Target, a HIT domain-containing protein from Blastocystis sp. subtype 1: MMHPGCAVRAMATGESTLFEKIANKSIPSKLLFEDDVCCAFYDVHPCAPVHFLVVPKKCENLTQLRYMRDDQEALVGHLMHVASKLAIREGLGDGYRIVVNDGKDALQSVFHLHIHVIGGKKCGWPPI

Starting nanobody: QVQLQESGGGLVQPGGSLTLSCAASGYTSNTGLLGWFRQAPGKENEGVAAIQIRRGIITYADSVKGRFTISRDNAKDTVYLRMNSLKPEDTAIYYCASLTRRSSGDGYKMYWGQGTQVTVSS

Backbone model:
């Protein structure tokens, strides 16, 4: 009996499968936002009073921000715009932080592009 | 490591009830979500019900709303799925799963139990 295949760790197929399952409701999740190309949902282990992710529905080549193609600038700009609008809707008008982790030194472990939106408390500085 | 052990599966008639339990053990402090998934013959794995531990958000698949109830016993690290008004379409292997924050990065690791069979037949 093979276990149900679902890898949380980022290989292109495994991580896109998790986020695709969230987007198509195969994993029971409350979506904050959904359109044809992206969705947003709360991080299940938040690091702040408000912590959500914005992701493209399909990973494709976007395992890391560094692999963005020229024809994906509109998509990534849209993800950022969605993140900013949702931050205001979630009550973060006094400020929030956006984080995209790329690579080992950023501790990226999910290789499907995801934008963290973090707020609801005063953030620290330096940022690490 | 989180280990998950399901129990409570069995054969039941349509309209009947059954309660599944899942005992979680190991290091559970980073668990963000506990839930139930099922896989029917010839179908893909689908989520049934889940609890987001820190916010208490409970979510159900549309196909089970009103019939199934997920609950958690914090004192015993146990999650339950009470299944009422069972239909033949509910026949599947039911898996307990946890989504746990990775200590070494910004992602999650999914832990799965071995599954328990639920069969609803006349």

The target site spans a largely nonpolar patch (I27, P28, V44), neighbouring D43, H45 and P46, and a polar region around N101, S109 and H114. Numbering is sequential along each chain, and residues belong to the nanobody unless marked as the target's. All structures and outcomes here are computed, not measured. Each mutant is built from and compared with the reference, the best design so far.

What happens with G32→N and G105→S, when G32 grazes target V44 and G105 grazes target L107 and S109?

Result: Predicted binding is much weaker, and the nanobody cannot be placed reliably. Either glycine may provide clearance or a needed backbone shape.

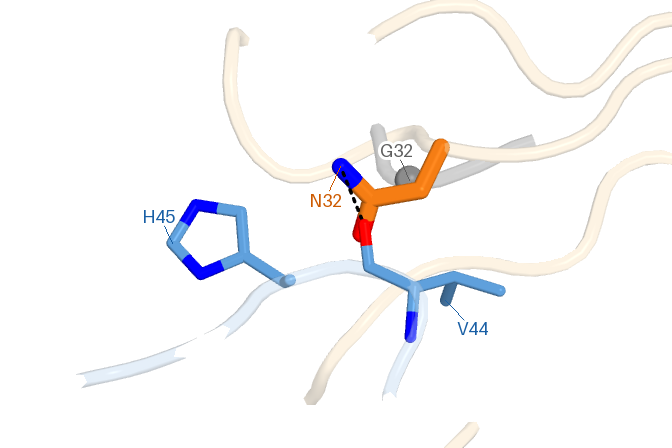
G32→N near target V44 and H45, with the old side chain gray, the new orange and target residues blue. Dashes in these pictures mark polar contacts in a single prediction; only those that persist from model to model count as bonds in the text.

D106 hydrogen-bonds to target N101, L107, S109 and H114, while Y108 lies against target D43, V44 and H45, hydrogen-bonding to D43 and the H45 backbone. What do D106→S and Y108→S do?

Result: The modelled interface deteriorates sharply, leaving no trustworthy arrangement. Serine probably replaces neither the carboxylate's bonds nor the ring's surface.

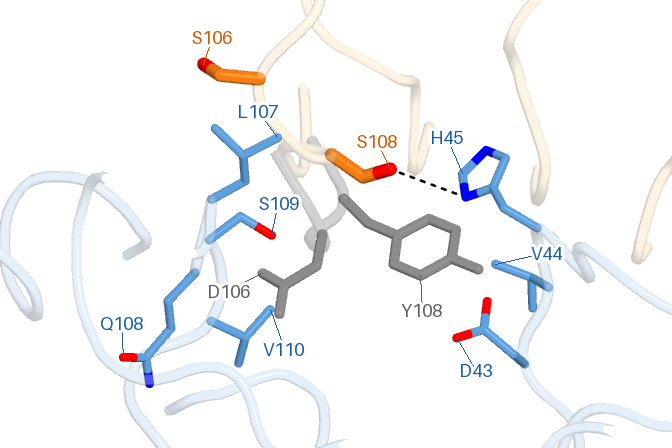
D106→S and Y108→S near target D43–H45 and L107–V110.

A50 touches target P28, and R55 touches target P46 and hydrogen-bonds to the target P49 backbone. How do A50→Y and R55→L fare?

Result: A large predicted loss follows, with placement uncertain. Leucine's side chain cannot hydrogen-bond, and tyrosine may crowd target P28.

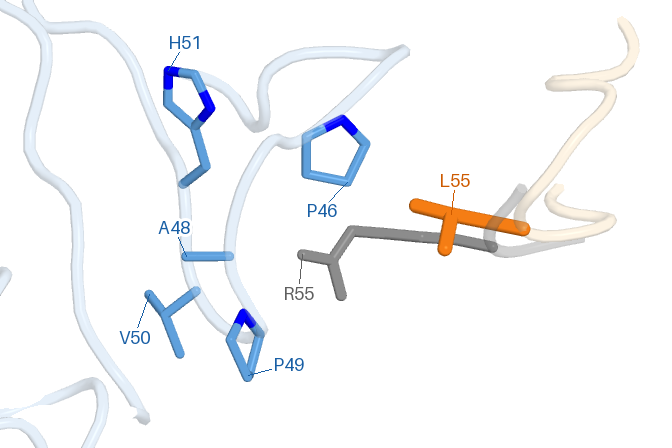
R55→L near target P46 and P49.

What follows from G32→L, beside target V44, and D106→G, at the aspartate bonded to target N101 and H114?

Result: The modelled interaction gets much weaker, and no clear binding mode emerges. Removing the carboxylate, crowding position 32, or both could explain it.

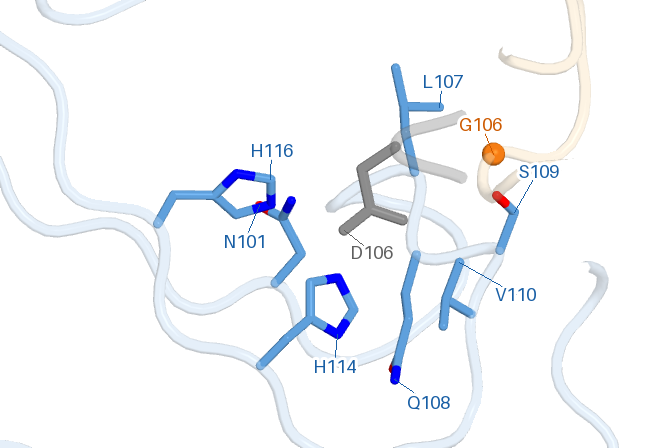
D106→G, laid onto the earlier design's pose, near target N101, H114 and H116.

N30 brushes target H45, L33 touches target V44, and R54 rests on target H45 and P46, hydrogen-bonding to the histidine. What comes of N30→Y, L33→Y and R54→I?

Result: The modelled interface improves, and this mutant becomes the reference. Y30 lies against target H45, while Y33 covers target I27, P28 and V44 and hydrogen-bonds to the proline's backbone. I54 keeps the arginine's packing without its hydrogen bond. Elsewhere, Q52 bonds to target S29, R55 meets target Y42, and D106 meets target H116. Fuller coverage of the nonpolar patch plausibly helps, though no substitution is tested alone.

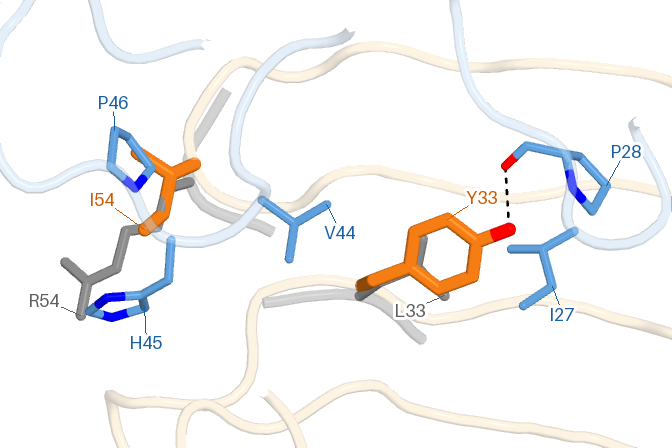
L33→Y and R54→I near target I27, P28 and V44–P46.

G32 skims target V44, and Y108 now touches target L18 as well as D43–H45. How do G32→N and Y108→V compare?

Result: Predicted binding is far weaker, without a dependable pose. Valine lacks tyrosine's reach and hydroxyl, although N32 may share the blame.

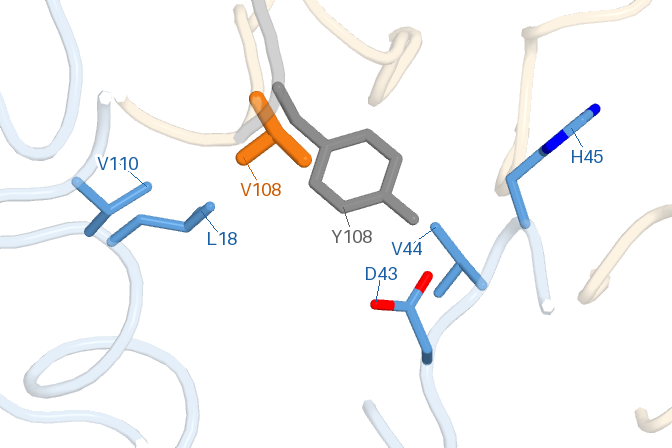
Y108→V, laid onto the earlier design's pose, near target L18 and D43–H45.

L99 contacts target L18, and M110 contacts target I27. What is the effect of L99→V and M110→V?

Result: The predicted loss is large. V99 only grazes target V44, and V110 makes no lasting contact. Hydrogen bonds from Q52 to target S29 and Y108 to target H45 disappear, as does the contact of D106 with target H116. The valines seem too short to reach their nonpolar partners.

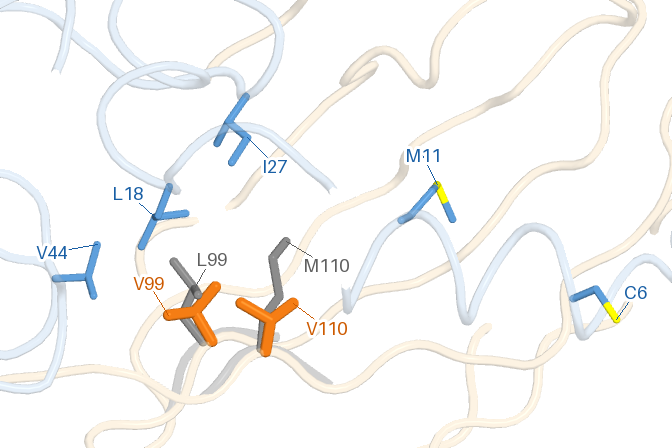
L99→V and M110→V near target L18, I27 and V44.

R55 touches target Y42 and bonds to the target P49 backbone, while R101 touches target H45 and bonds to its backbone. What about R55→E and R101→F?

Result: The modelled interface deteriorates severely, and the orientation is unresolved. Neither replacement can donate arginine's side-chain hydrogen bonds, a likely cost.

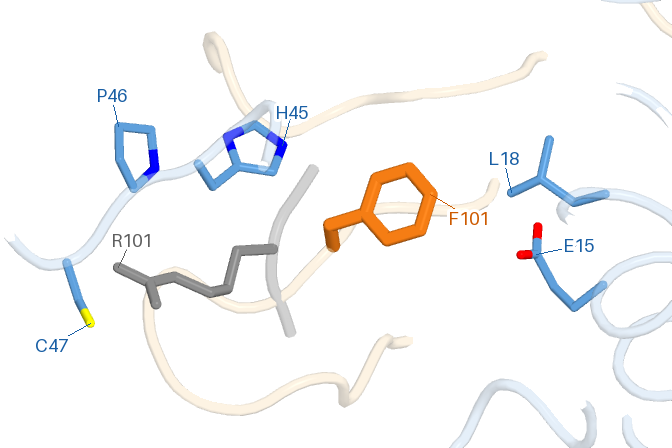
R101→F near target E15, L18 and H45.

The G107 backbone bonds to target S109, and Y108 spans target L18 and D43–H45. Where do G107→V and Y108→K lead?

Result: The modelled interaction gets far weaker, with no reliable placement. Valine may distort the loop, and lysine probably suits the ring's partly nonpolar surroundings poorly.

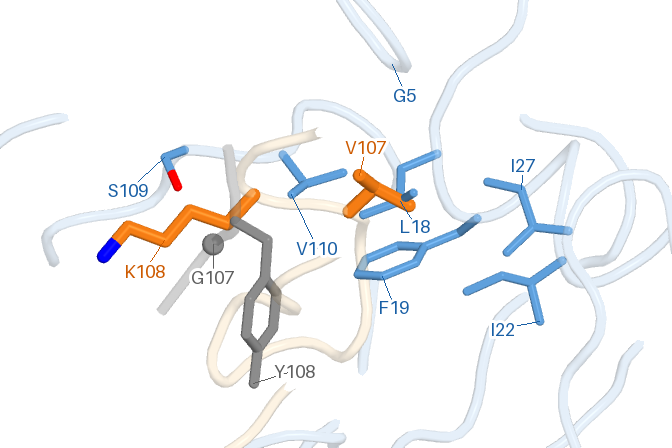
G107→V and Y108→K, laid onto the earlier design's pose, near target L18, F19 and S109.

G105 lightly touches target L107, and M110 rests on target I27. What changes with G105→F and M110→W?

Result: Predicted binding is stronger, and both substitutions enter the reference. F105 lies against target L107 and S109, while W110 bridges target L18 and I27. D106 trades a side-chain bond to the target S109 backbone for one between backbones. The rings probably bury more surface, though their separate contributions are unknown.

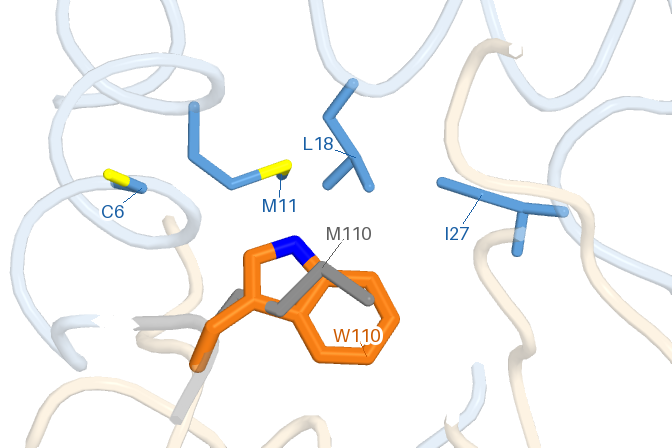
M110→W near target L18 and I27.

Y30 touches target H45, while Y108 contacts target L18, F19, D43 and V44, bonding to the aspartate. How do Y30→T and Y108→L perform?

Result: There is a large predicted loss, and the pose is doubtful. Both positions lose aromatic surface, and leucine cannot keep the bond to target D43, so either could contribute.

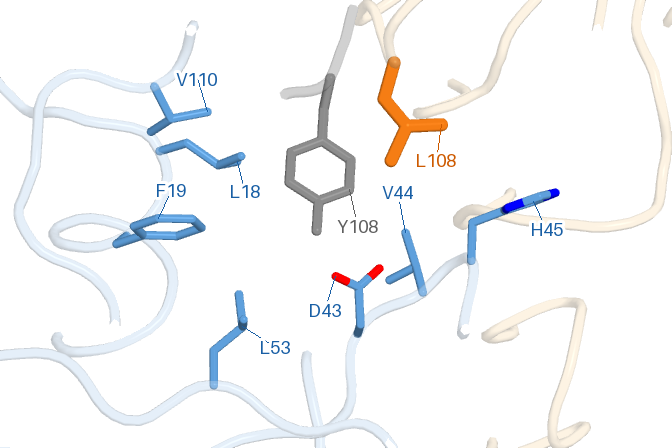
Y108→L, laid onto the earlier design's pose, near target L18, F19 and D43.

L99 touches target L18, W110 touches target L18 and I27, and D106 bonds to target N101, L107, S109, H114 and H116. What do L99→V, D106→Y and W110→I bring?

Result: The modelled interface deteriorates greatly, with no convincing fit. Tyrosine may be too bulky for the aspartate's polar niche, while the smaller nonpolar residues may lose reach.

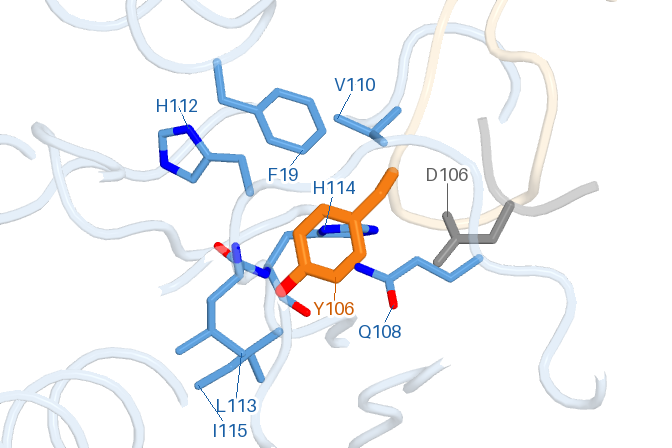
D106→Y, laid onto the earlier design's pose, near target F19, Q108 and H114.

With Y30 against target H45 and G32 grazing target V44, what happens after Y30→G and G32→L?

Result: Predicted binding is much weaker, and the contacts cannot be trusted. Position 32 may lack room for a side chain, but losing the Y30 ring confounds that reading.

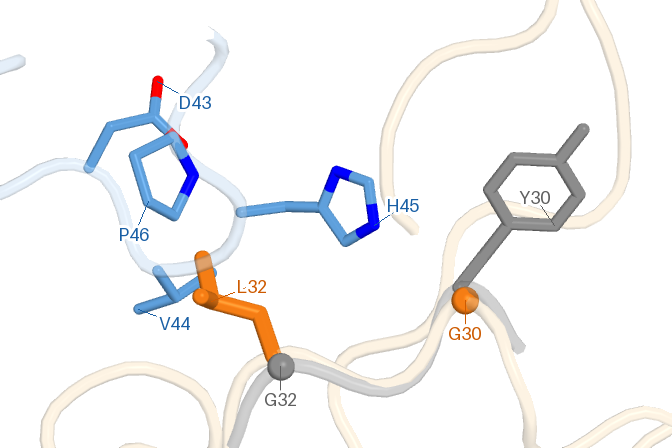
Y30→G and G32→L, laid onto the earlier design's pose, near target D43–P46.

R55 engages target Y42 and P49, T59 touches target P28 and S29, and R101 contacts target H45 and forms a salt bridge with target D43. How do R55→Y, T59→V and R101→Y fare?

Result: The modelled interaction gets much weaker, and its geometry is uncertain. Losing the charge pair and the arginines' bonds to the target backbone is a plausible cause.

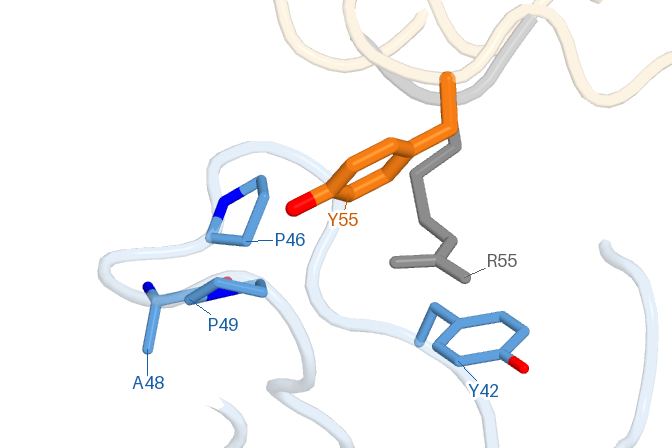
R55→Y, laid onto the earlier design's pose, near target Y42, P46 and P49.

Q52 bonds to target S29 and touches target V44, while S104 brushes target L107. What follows from Q52→M and S104→G?

Result: A predicted gain makes this mutant the reference. M52 gives up the hydrogen bond but nestles against target Y42 and V44, which may favor a nonpolar neighbour. G104 still only brushes target L107, so contacts do not explain any part it plays.

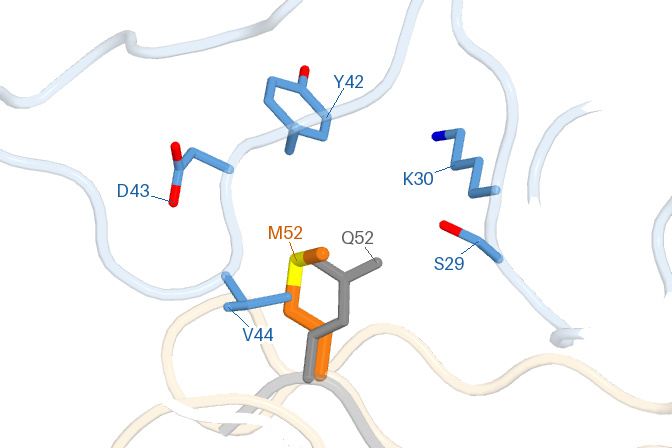
Q52→M near target S29, Y42 and V44.

R55 touches target Y42 and bonds to the target P49 backbone, and F105 covers target L107 and S109. What is the effect of R55→Y and F105→G?

Result: Predicted binding is far weaker. Y55 contacts target Y42 and P46 without the hydrogen bond, and G105 merely skims the ring's former partners. D106 shifts its packing from target N101 and H114 to target Q108 and bonds differently to target S109. Both the lost bond and the lost surface may matter.

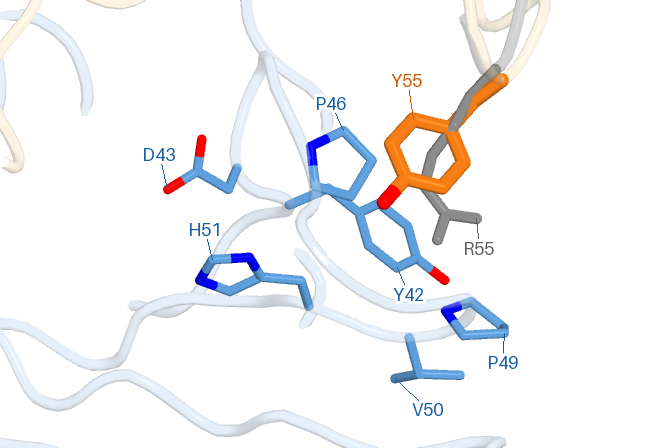
R55→Y near target Y42, P46 and P49.

Y33 covers target I27, P28 and V44 and bonds to the proline's backbone, while R101 engages target D43 and H45. What do Y33→F and R101→E do?

Result: The modelled interface deteriorates sharply, leaving placement unclear. Glutamate probably repels target D43, and phenylalanine lacks the bonding hydroxyl.

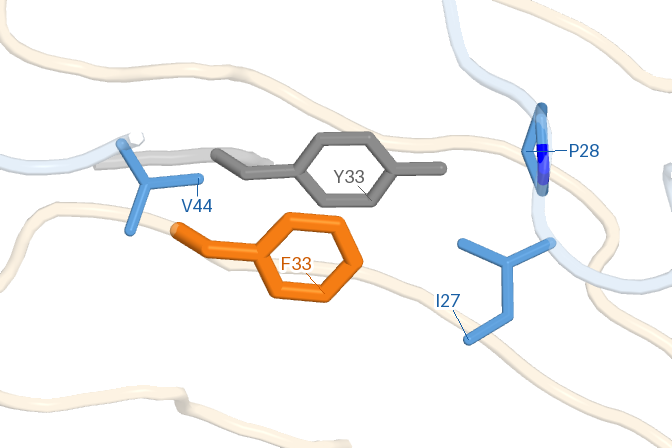
Y33→F near target I27, P28 and V44.

The best design overall, with much stronger predicted binding than the start, carries N30→Y, L33→Y, Q52→M, R54→I, S104→G, G105→F and M110→W: QVQLQESGGGLVQPGGSLTLSCAASGYTSYTGYLGWFRQAPGKENEGVAAIMIIRGIITYADSVKGRFTISRDNAKDTVYLRMNSLKPEDTAIYYCASLTRRSGFDGYKWYWGQGTQVTVSS

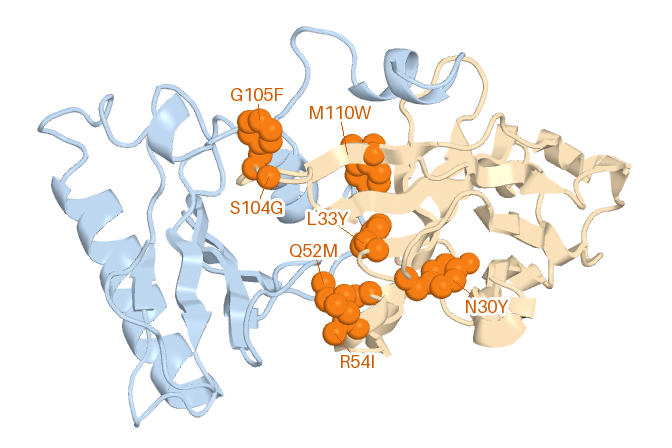
The final complex, with the target pale blue, the nanobody pale orange and side chains that differ from the start as orange spheres.

The predictions favor polar anchors surrounded by broad nonpolar contact. In CDR3, that means aspartate at 106 for target N101, H114 and H116, tyrosine at 108 to bond to target D43 and cover target L18, F19 and V44, and arginine at 101 for target D43 and H45. In CDR2, arginine at 55 reaches the target P49 backbone.

Around these anchors, the favored side chains are tyrosine at 33 over target I27, P28 and V44, methionine at 52 against target Y42, isoleucine at 54 against target P46, and large rings at 105 and 110 facing target L107 and target L18 and I27, respectively. The predictions disfavor replacing the anchors, shortening 99 and 110, putting negative charge near target D43, or adding side chains at G32 and G107. Because every mutant combines substitutions, each single-position preference remains an inference.